The target is sporulation protein YqfC: MFVMDELIFDFSVNLPRVLVGGKTGVLDHVKQLLIVTDNNIVAKCGSGYISLSGSDLSIRQLSDERVVVSGEIKTIELFQRER

The starting antibody Fv, numbered sequentially along each chain: VH: EVKLHQSGAELVNPGASVKISCKAPGYTSYVLPMEWVKQRPGHGLEWIGEINIENGETNYNEKFKDKATFTADTSSNTAYMQLSSLTSDDSAVYYCAKSNFSYWGQGTTVTVSS VL: DIELTQSPSSMYASLGERVTITCKASQDIDENLNWFQQKPGKSPKTLIYHADFLADGVPSRFSGSGSGQDYSLIISSLEFEDMGIYYCLQSNSLPLTFGGGTKLELK

The predicted pose of the binder on its target:
Amino acid sequence: MFVMDELIFDFSVNLPRVLVGGKTGVLDHVKQLLIVTDNNIVAKCGSGYISLSGSDLSIRQLSDERVVVSGEIKTIELFQRER
Amino acid sequence: EVKLHQSGAELVNPGASVKISCKAPGYTSYVLPMEWVKQRPGHGLEWIGEINIENGETNYNEKFKDKATFTADTSSNTAYMQLSSLTSDDSAVYYCAKSNFSYWGQGTTVTVSS
Amino acid sequence: DIELTQSPSSMYASLGERVTITCKASQDIDENLNWFQQKPGKSPKTLIYHADFLADGVPSRFSGSGSGQDYSLIISSLEFEDMGIYYCLQSNSLPLTFGGGTKLELK
Repeated sequence: MFVMDELIFDFSVNLPRVLVGGKTGVLDHVKQLLIVTDNNIVAKCGSGYISLSGSDLSIRQLSDERVVVSGEIKTIELFQRER
Repeated sequence: EVKLHQSGAELVNPGASVKISCKAPGYTSYVLPMEWVKQRPGHGLEWIGEINIENGETNYNEKFKDKATFTADTSSNTAYMQLSSLTSDDSAVYYCAKSNFSYWGQGTTVTVSS
Repeated sequence: DIELTQSPSSMYASLGERVTITCKASQDIDENLNWFQQKPGKSPKTLIYHADFLADGVPSRFSGSGSGQDYSLIISSLEFEDMGIYYCLQSNSLPLTFGGGTKLELK
């Protein structure tokens, strides 16, 4: 059996993680939702932050520190607050 | 810009009740709670509490737990706040807000006749 | 309950002036502080969230700072459209609480 190398994201709870496919985004380790509009969603994820920008954004699921977003996702930013 | 639609102004007698509605458009996130806020002249803004429209869970500010009752209709994406045993202190503008205050209603003025 | 003390309660300022409004919390709120602007007859509008993140569509002359108990809203160069009342809100602990407001008027 052939197993392809996978793109492995860092799954540490201290780092932001986002998976996007089609018109769906999945944010993991979400601690707090900071802003939620139809064109921008910002969340604190682990020790960092994720900003999704686009159009027709809507949160479809919020459970188990996971947020599922639908819509046209155009920009993804992963960032930290300087402290 | 106003994204939430609230019911119209109310003029009511002392001791009565009033029920304010707040309808969110279908494109807003329905999994986040609807927040309720009171604003009286000279008293600023006060948080009354919140309701999750999807599952009906509520959190009340202790100050308002005997004054306000939240309900919701999931099928219409509408939240309601009933204010009971009205007095002049209840005369205020009442706002709903949603999505961590990213969207606000236009406000509903309640006037309790003296 | 967490008490937020805004200063000043009102002020006059000139166009182009740098304006600073403060919000002091009665305990550490871990940057869970938002700033709102309210114009007469209108609903509040979010300017700053999480202490220093600028909300979408808000002019860059607005900024926030602070940590722990001490937070500030700064308008780098005042414009006519900035007149109104400014509120802070903490979301660290229930019940959510607002500051008393700051009325900003043109001098």

All structures and binding outcomes here are computed predictions, not measurements.

Step 1. Are VL Y49F, H50R and S91D bad news for predicted binding?

Result: Yes, very bad news. Framework residue VL Y49 lies against target L34, I35 and V42, while VL H50 in CDR-L2 hydrogen-bonds to target Y49 and R81. VL S91 has no steady partner. The variant cannot be placed reliably on the target. An arginine beside target R81 may be repelled, but the three edits cannot be separated.

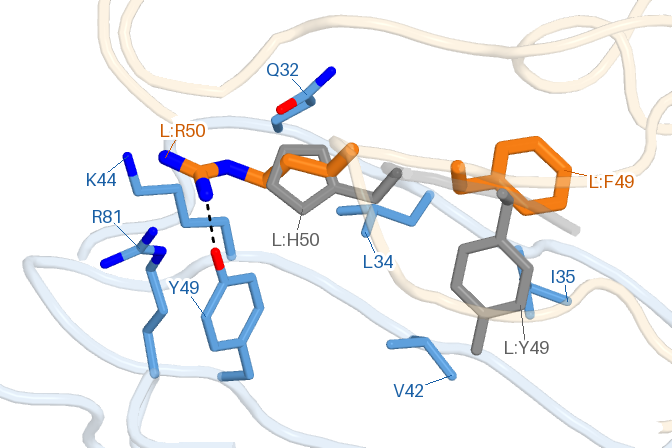
VL H50R and Y49F near target L34, I35 and R81, with old side chains gray, new ones orange and target residues blue. Dashes in these pictures mark polar contacts in a single prediction; only those that persist from model to model count as bonds in the text.

Step 2. Would VL H50F and F53T make the binder better?

Result: Probably not; it looks far worse, again with no reliable pose. Phenylalanine cannot make the side-chain hydrogen bonds of VL H50. Threonine is probably too small to replace the VL F53 ring against target L34, Y49, F79 and R81.

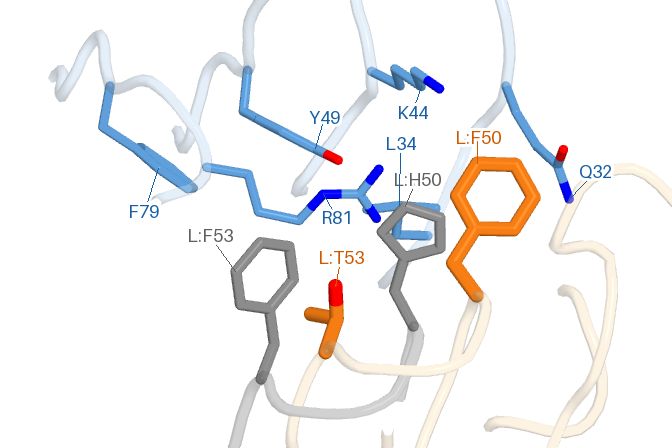
VL H50F and F53T near target L34, Y49, F79 and R81.

Step 3. In a word or two, what is the predicted binding consequence of VH N100W with VL F53D?

Result: Steep decline. No dependable complex emerges. In CDR-H3, bulky tryptophan replaces a hydrogen-bond partner of the target L33 backbone, while VL F53D brings charge to a largely hydrophobic patch. Either could be responsible.

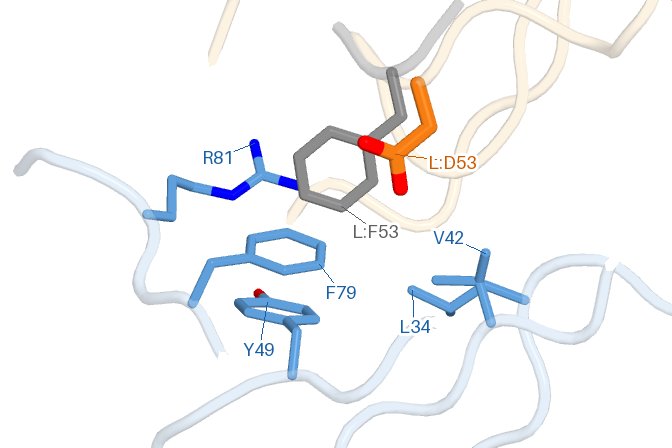
VL F53D, laid onto the earlier design's pose, near target L34, Y49 and F79.

Step 4. Is VH S99D with VL E31D predicted to enhance affinity, reduce it or be neutral?

Result: Enhance it, and this becomes the current lead. In CDR-L1, VL E31 merely rests against target R81, whereas the shorter aspartate forms a salt bridge, a plausible source of the gain. VH 99 touches target V36 either way. CDR-H1 also gains contact with target R60, Q61 and L62, though a few contacts elsewhere disappear.

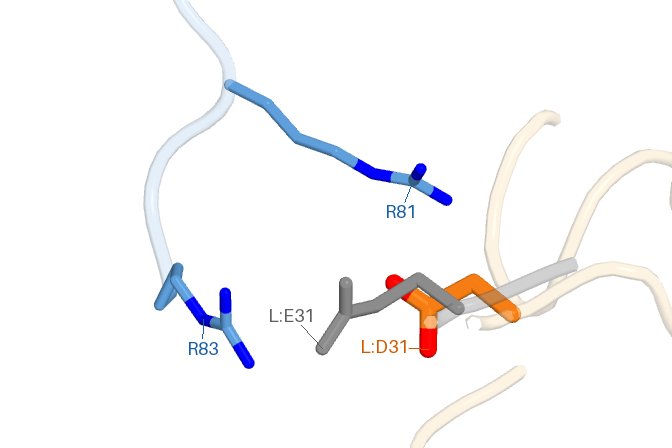
VL E31D near target R81 and R83.

Step 5. Should VL N32F, D52S and D56E be considered a gain-of-binding variant?

Result: No, it is predicted to lose binding. VL 32 trades a hydrogen bond with target Q32 for packing, VL 52 drops from a salt bridge with target R81 to a hydrogen bond, and VL 56 loses its hydrogen bond to target N39. These polar partners appear to need well-matched polar groups.

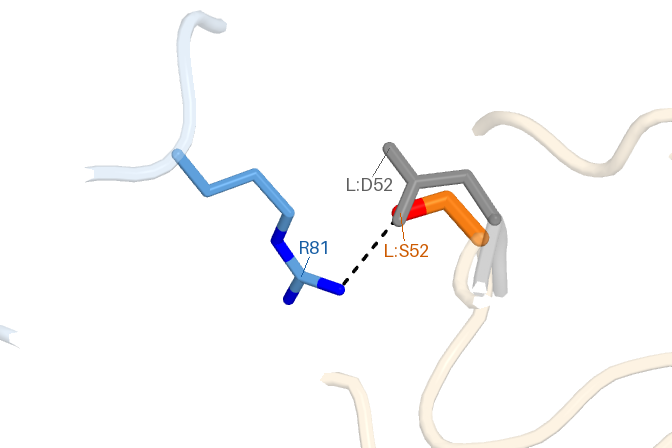
VL D52S beside target R81.

Step 6. With VH Y30R, V31T and S102A, is the binder expected to bind less or more avidly than the current lead?

Result: Less avidly. VH 30 leaves target R60, and the more polar threonine at VH 31 loses target I59. Alanine at VH 102 lacks the hydroxyl that bonds to the target V36 backbone. Any of these losses could contribute.

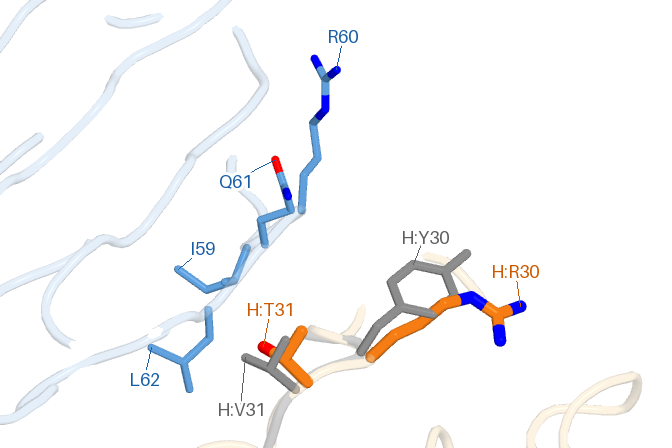
VH V31T and Y30R near target I59, R60, Q61 and L62.

Step 7. Are VH Y30K and D99S bad news for predicted binding?

Result: No, neither good nor bad, so the current lead stays. Lysine gives up the tyrosine's contact with target R60, while VH S29 gains a hydrogen bond to the target I59 backbone. Serine at VH 99 still touches target V36. Neither replaced side chain seems essential, which points toward VL E31D in step 4.

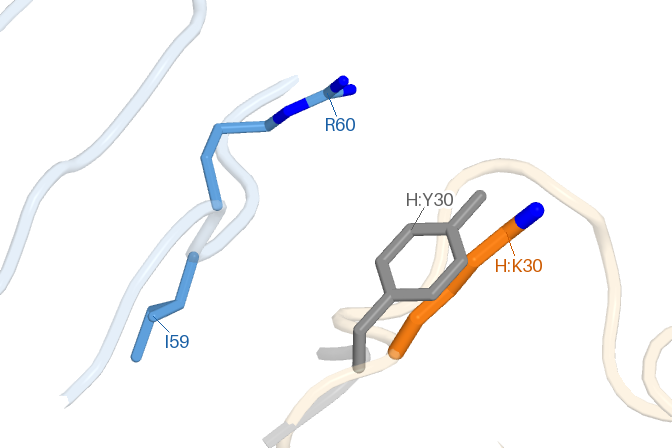
VH Y30K near target I59 and R60.

Step 8. Would VH S29F and Y103Q make the binder better?

Result: Probably not; it looks worse. VH S29 only grazes the target here. Phenylalanine reaches target R60, but VH Y30 loses that same contact, so little may be gained. VH Y103Q gives up packing against target T37 and a hydrogen bond to the target D38 backbone.

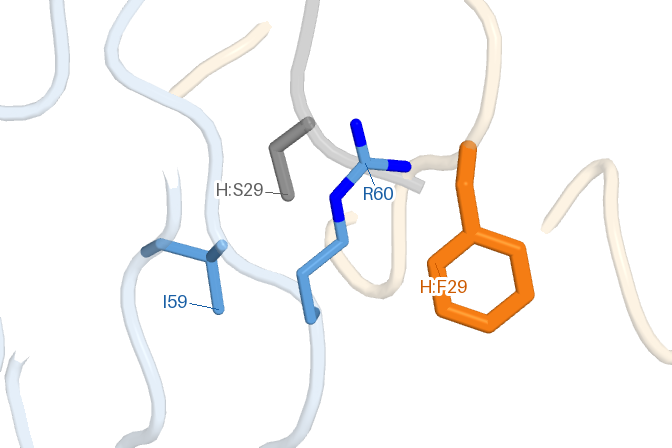
VH S29F near target I59 and R60, with the old binder laid onto the new pose.

Step 9. What is the predicted binding consequence of VH Y30S, N100L and Y103N?

Result: Improvement, and all three edits carry forward. At VH 100, a hydrogen bond to the target L34 backbone gives way to leucine nestling against target L33, L34 and V36. Covering this hydrophobic strand probably outweighs the contacts that the two tyrosines made with target R60, T37 and D38. VH S29 also bonds to the target I59 backbone again.

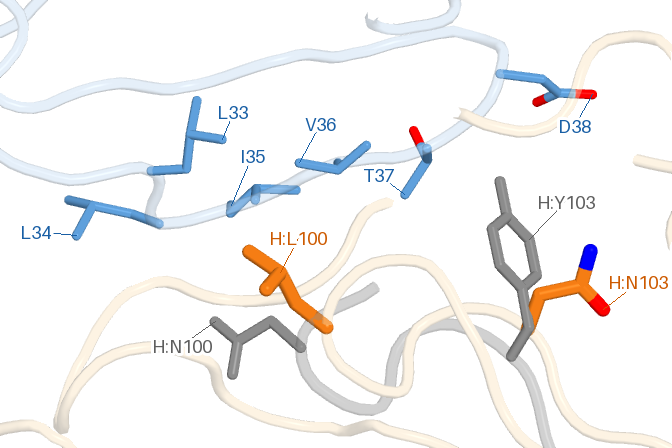
VH N100L and Y103N along target L33 to D38.

Step 10. Is VH S30D with S102G predicted to enhance affinity, reduce it or be neutral?

Result: Reduce it sharply. Like the serine before it, aspartate at VH 30 only brushes the target, forming no salt bridge with target R60. Glycine at VH 102 loses the hydrogen bond to the target V36 backbone and may loosen CDR-H3. Together with step 6, this suggests that the serine matters, though it is never edited alone.

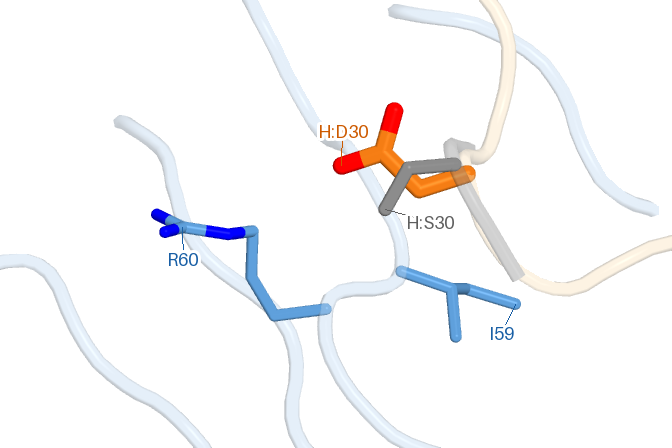
VH S30D near target I59 and R60.

Step 11. Should VH V31A with VL L94K be considered a gain-of-binding variant?

Result: Yes, it is predicted to gain binding and becomes the current lead. Valine at VH 31 touches target I59 and L62. Alanine touches target I59 and Q61 and adds a backbone-to-backbone hydrogen bond with I59, so the smaller side chain may let the main chains approach. VL 94 has no steady contact before or after, leaving its role unclear.

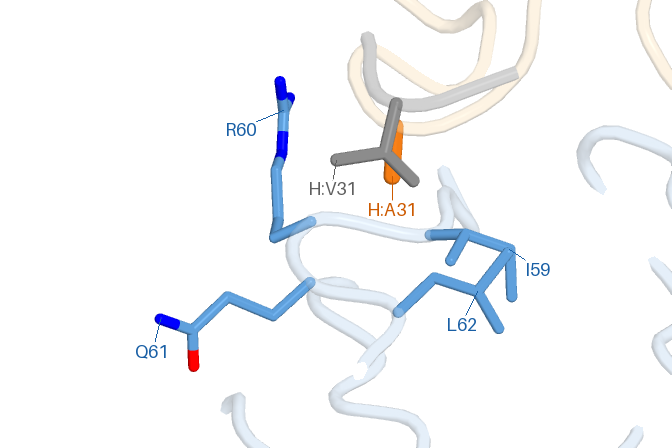
VH V31A along target I59 to L62.

Step 12. With VH Y27N and T28L, is the binder expected to bind less or more avidly than the current lead?

Result: More avidly, and both edits are kept. These CDR-H1 positions only skim the target around S58, before and after, so their own contacts do not explain the gain. The effect may be indirect: framework residue VH K3 gains a salt bridge with target D38, and VH L32 now meets target I59.

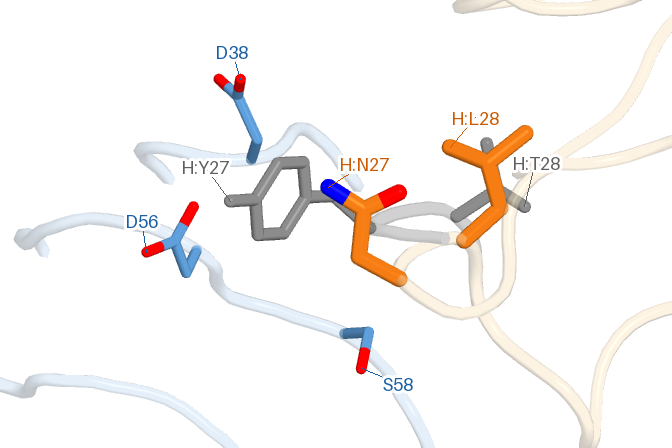
VH Y27N and T28L near target D38, D56 and S58.

Step 13. Are VH N27Y and D99N bad news for predicted binding?

Result: Yes, they are bad news. Asparagine at VH 99 keeps the contact with target V36, but the restored tyrosine finds no steady partner. The salt bridge from VH K3 to target D38 disappears, as does the contact of VH S29 with target S58. A bulky ring at VH 27 may shift the loop.

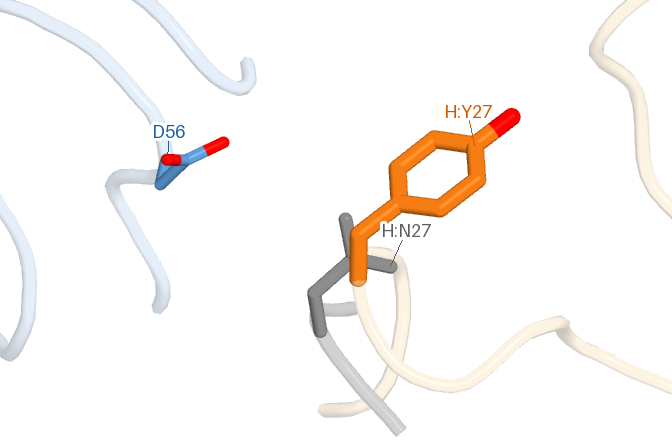
VH N27Y near target D56.

Step 14. Would VH S30Y and VL A51W make the binder better?

Result: Probably not; it looks unchanged, and neither edit is kept. VH 30 now bonds to target I59 backbone to backbone, which tyrosine does as well as serine. Tryptophan turns a glancing contact with target R81 and R83 into packing, but VL H50 loses a hydrogen bond to target Q32, perhaps cancelling the benefit.

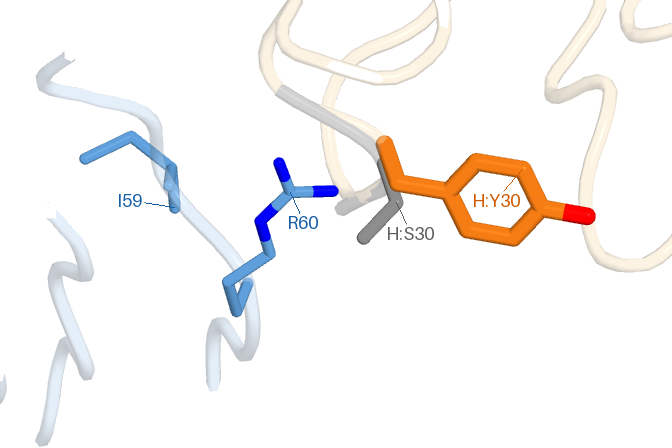
VH S30Y near target I59 and R60.

Step 15. What is the predicted binding consequence of VL Y49F with D52N?

Result: Decline. Phenylalanine at VL 49 keeps target I35 and adds target T37, though VH L100 loses I35. Neutral asparagine at VL 52 replaces salt bridges to target R81 and R83 with a hydrogen bond to R81. The lost charge is the likelier cause, in keeping with step 5.

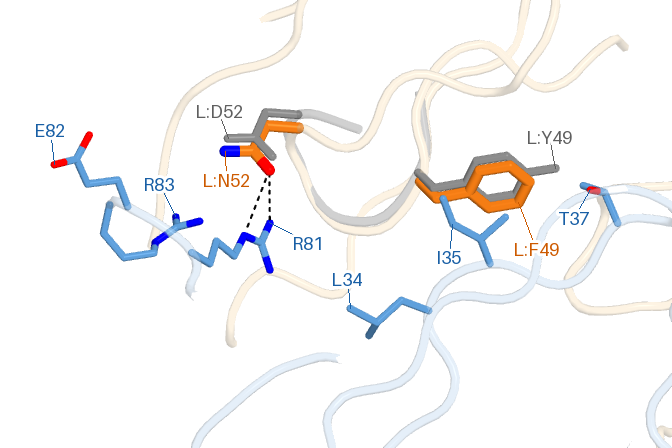
VL Y49F and D52N near target I35, T37, R81 and R83.

Step 16. Is VH S30W with L100F predicted to enhance affinity, reduce it or be neutral?

Result: Reduce it sharply. Tryptophan keeps the backbone bond to target I59 and touches target R60, which VH A31 loses. Leucine at VH 100 by now spans target L33 to V36, whereas phenylalanine misses L34 and I35. Since VH 30 seems to tolerate a ring in step 14, poor fit at VH 100 is the stronger suspect.

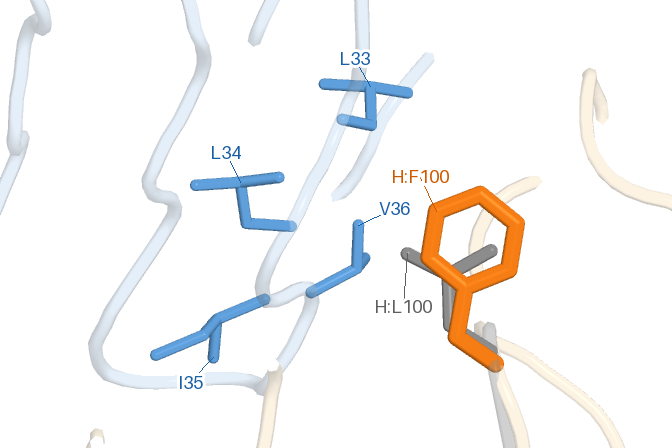
VH L100F along target L33, L34, I35 and V36.

Step 17. Should VH N27Y and L28T with VL D31G be considered a gain-of-binding variant?

Result: No, it is predicted to lose binding. The VH positions remain at the fringe of the interface, but reversing step 12 removes the contacts of VH K3 with target D38 and VH L32 with target I59. Glycine at VL 31 also gives up a salt bridge, by now with target R83. Both changes probably cost something.

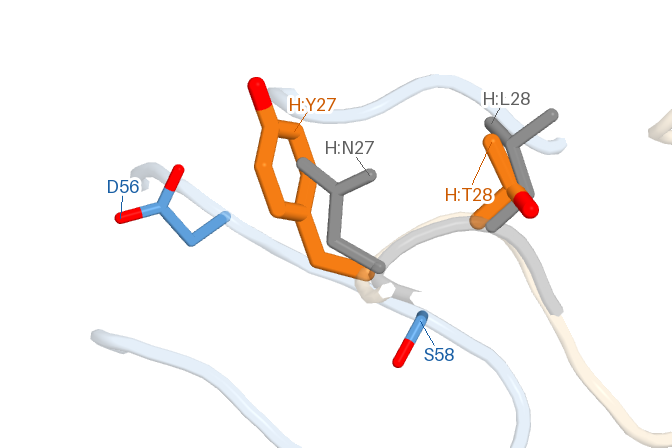
VH N27Y and L28T near target D56 and S58.

The best design overall comes from step 12, and its predicted binding is far better than the start's. It carries VH Y27N, T28L, Y30S, V31A, S99D, N100L and Y103N, with VL E31D and L94K.

Its sequence: VH: EVKLHQSGAELVNPGASVKISCKAPGNLSSALPMEWVKQRPGHGLEWIGEINIENGETNYNEKFKDKATFTADTSSNTAYMQLSSLTSDDSAVYYCAKDLFSNWGQGTTVTVSS VL: DIELTQSPSSMYASLGERVTITCKASQDIDDNLNWFQQKPGKSPKTLIYHADFLADGVPSRFSGSGSGQDYSLIISSLEFEDMGIYYCLQSNSKPLTFGGGTKLELK

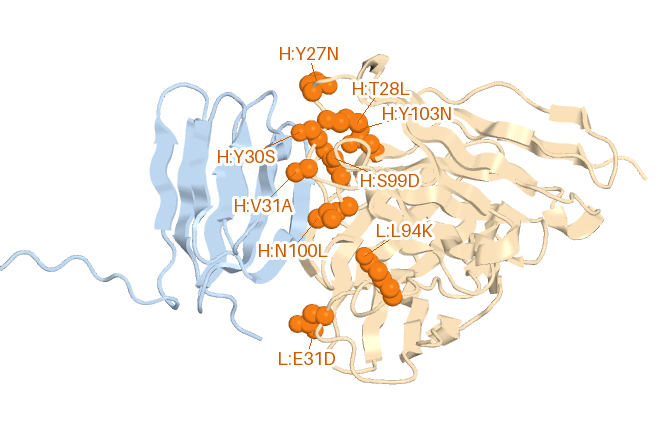
The final complex, with the target pale blue, the binder pale orange and side chains that differ from the start as orange spheres.

For this target, the predictions favor hydrophobic cover of the strand from L33 to V36: leucine at VH 100, supported by VH L32 and the rings of VL Y49 and F53, with the VH S102 hydroxyl bonding to the target V36 backbone. Along target I59, they favor close backbone pairing, with small residues at VH 29 and 31, while VH 30 is more permissive. Around this core, they favor aspartates at VL 31 and 52 facing target R81 and R83, VH K3 facing target D38, and hydrogen bonds from VL N32, H50 and D56.

The predictions disfavor aromatic rings at VH 100, tyrosine at VH 27, removing the VH 102 hydroxyl, neutralizing the aspartates at VL 31 and 52, and replacing VL H50 or F53. Because every step combines edits, these preferences for single positions remain inferences.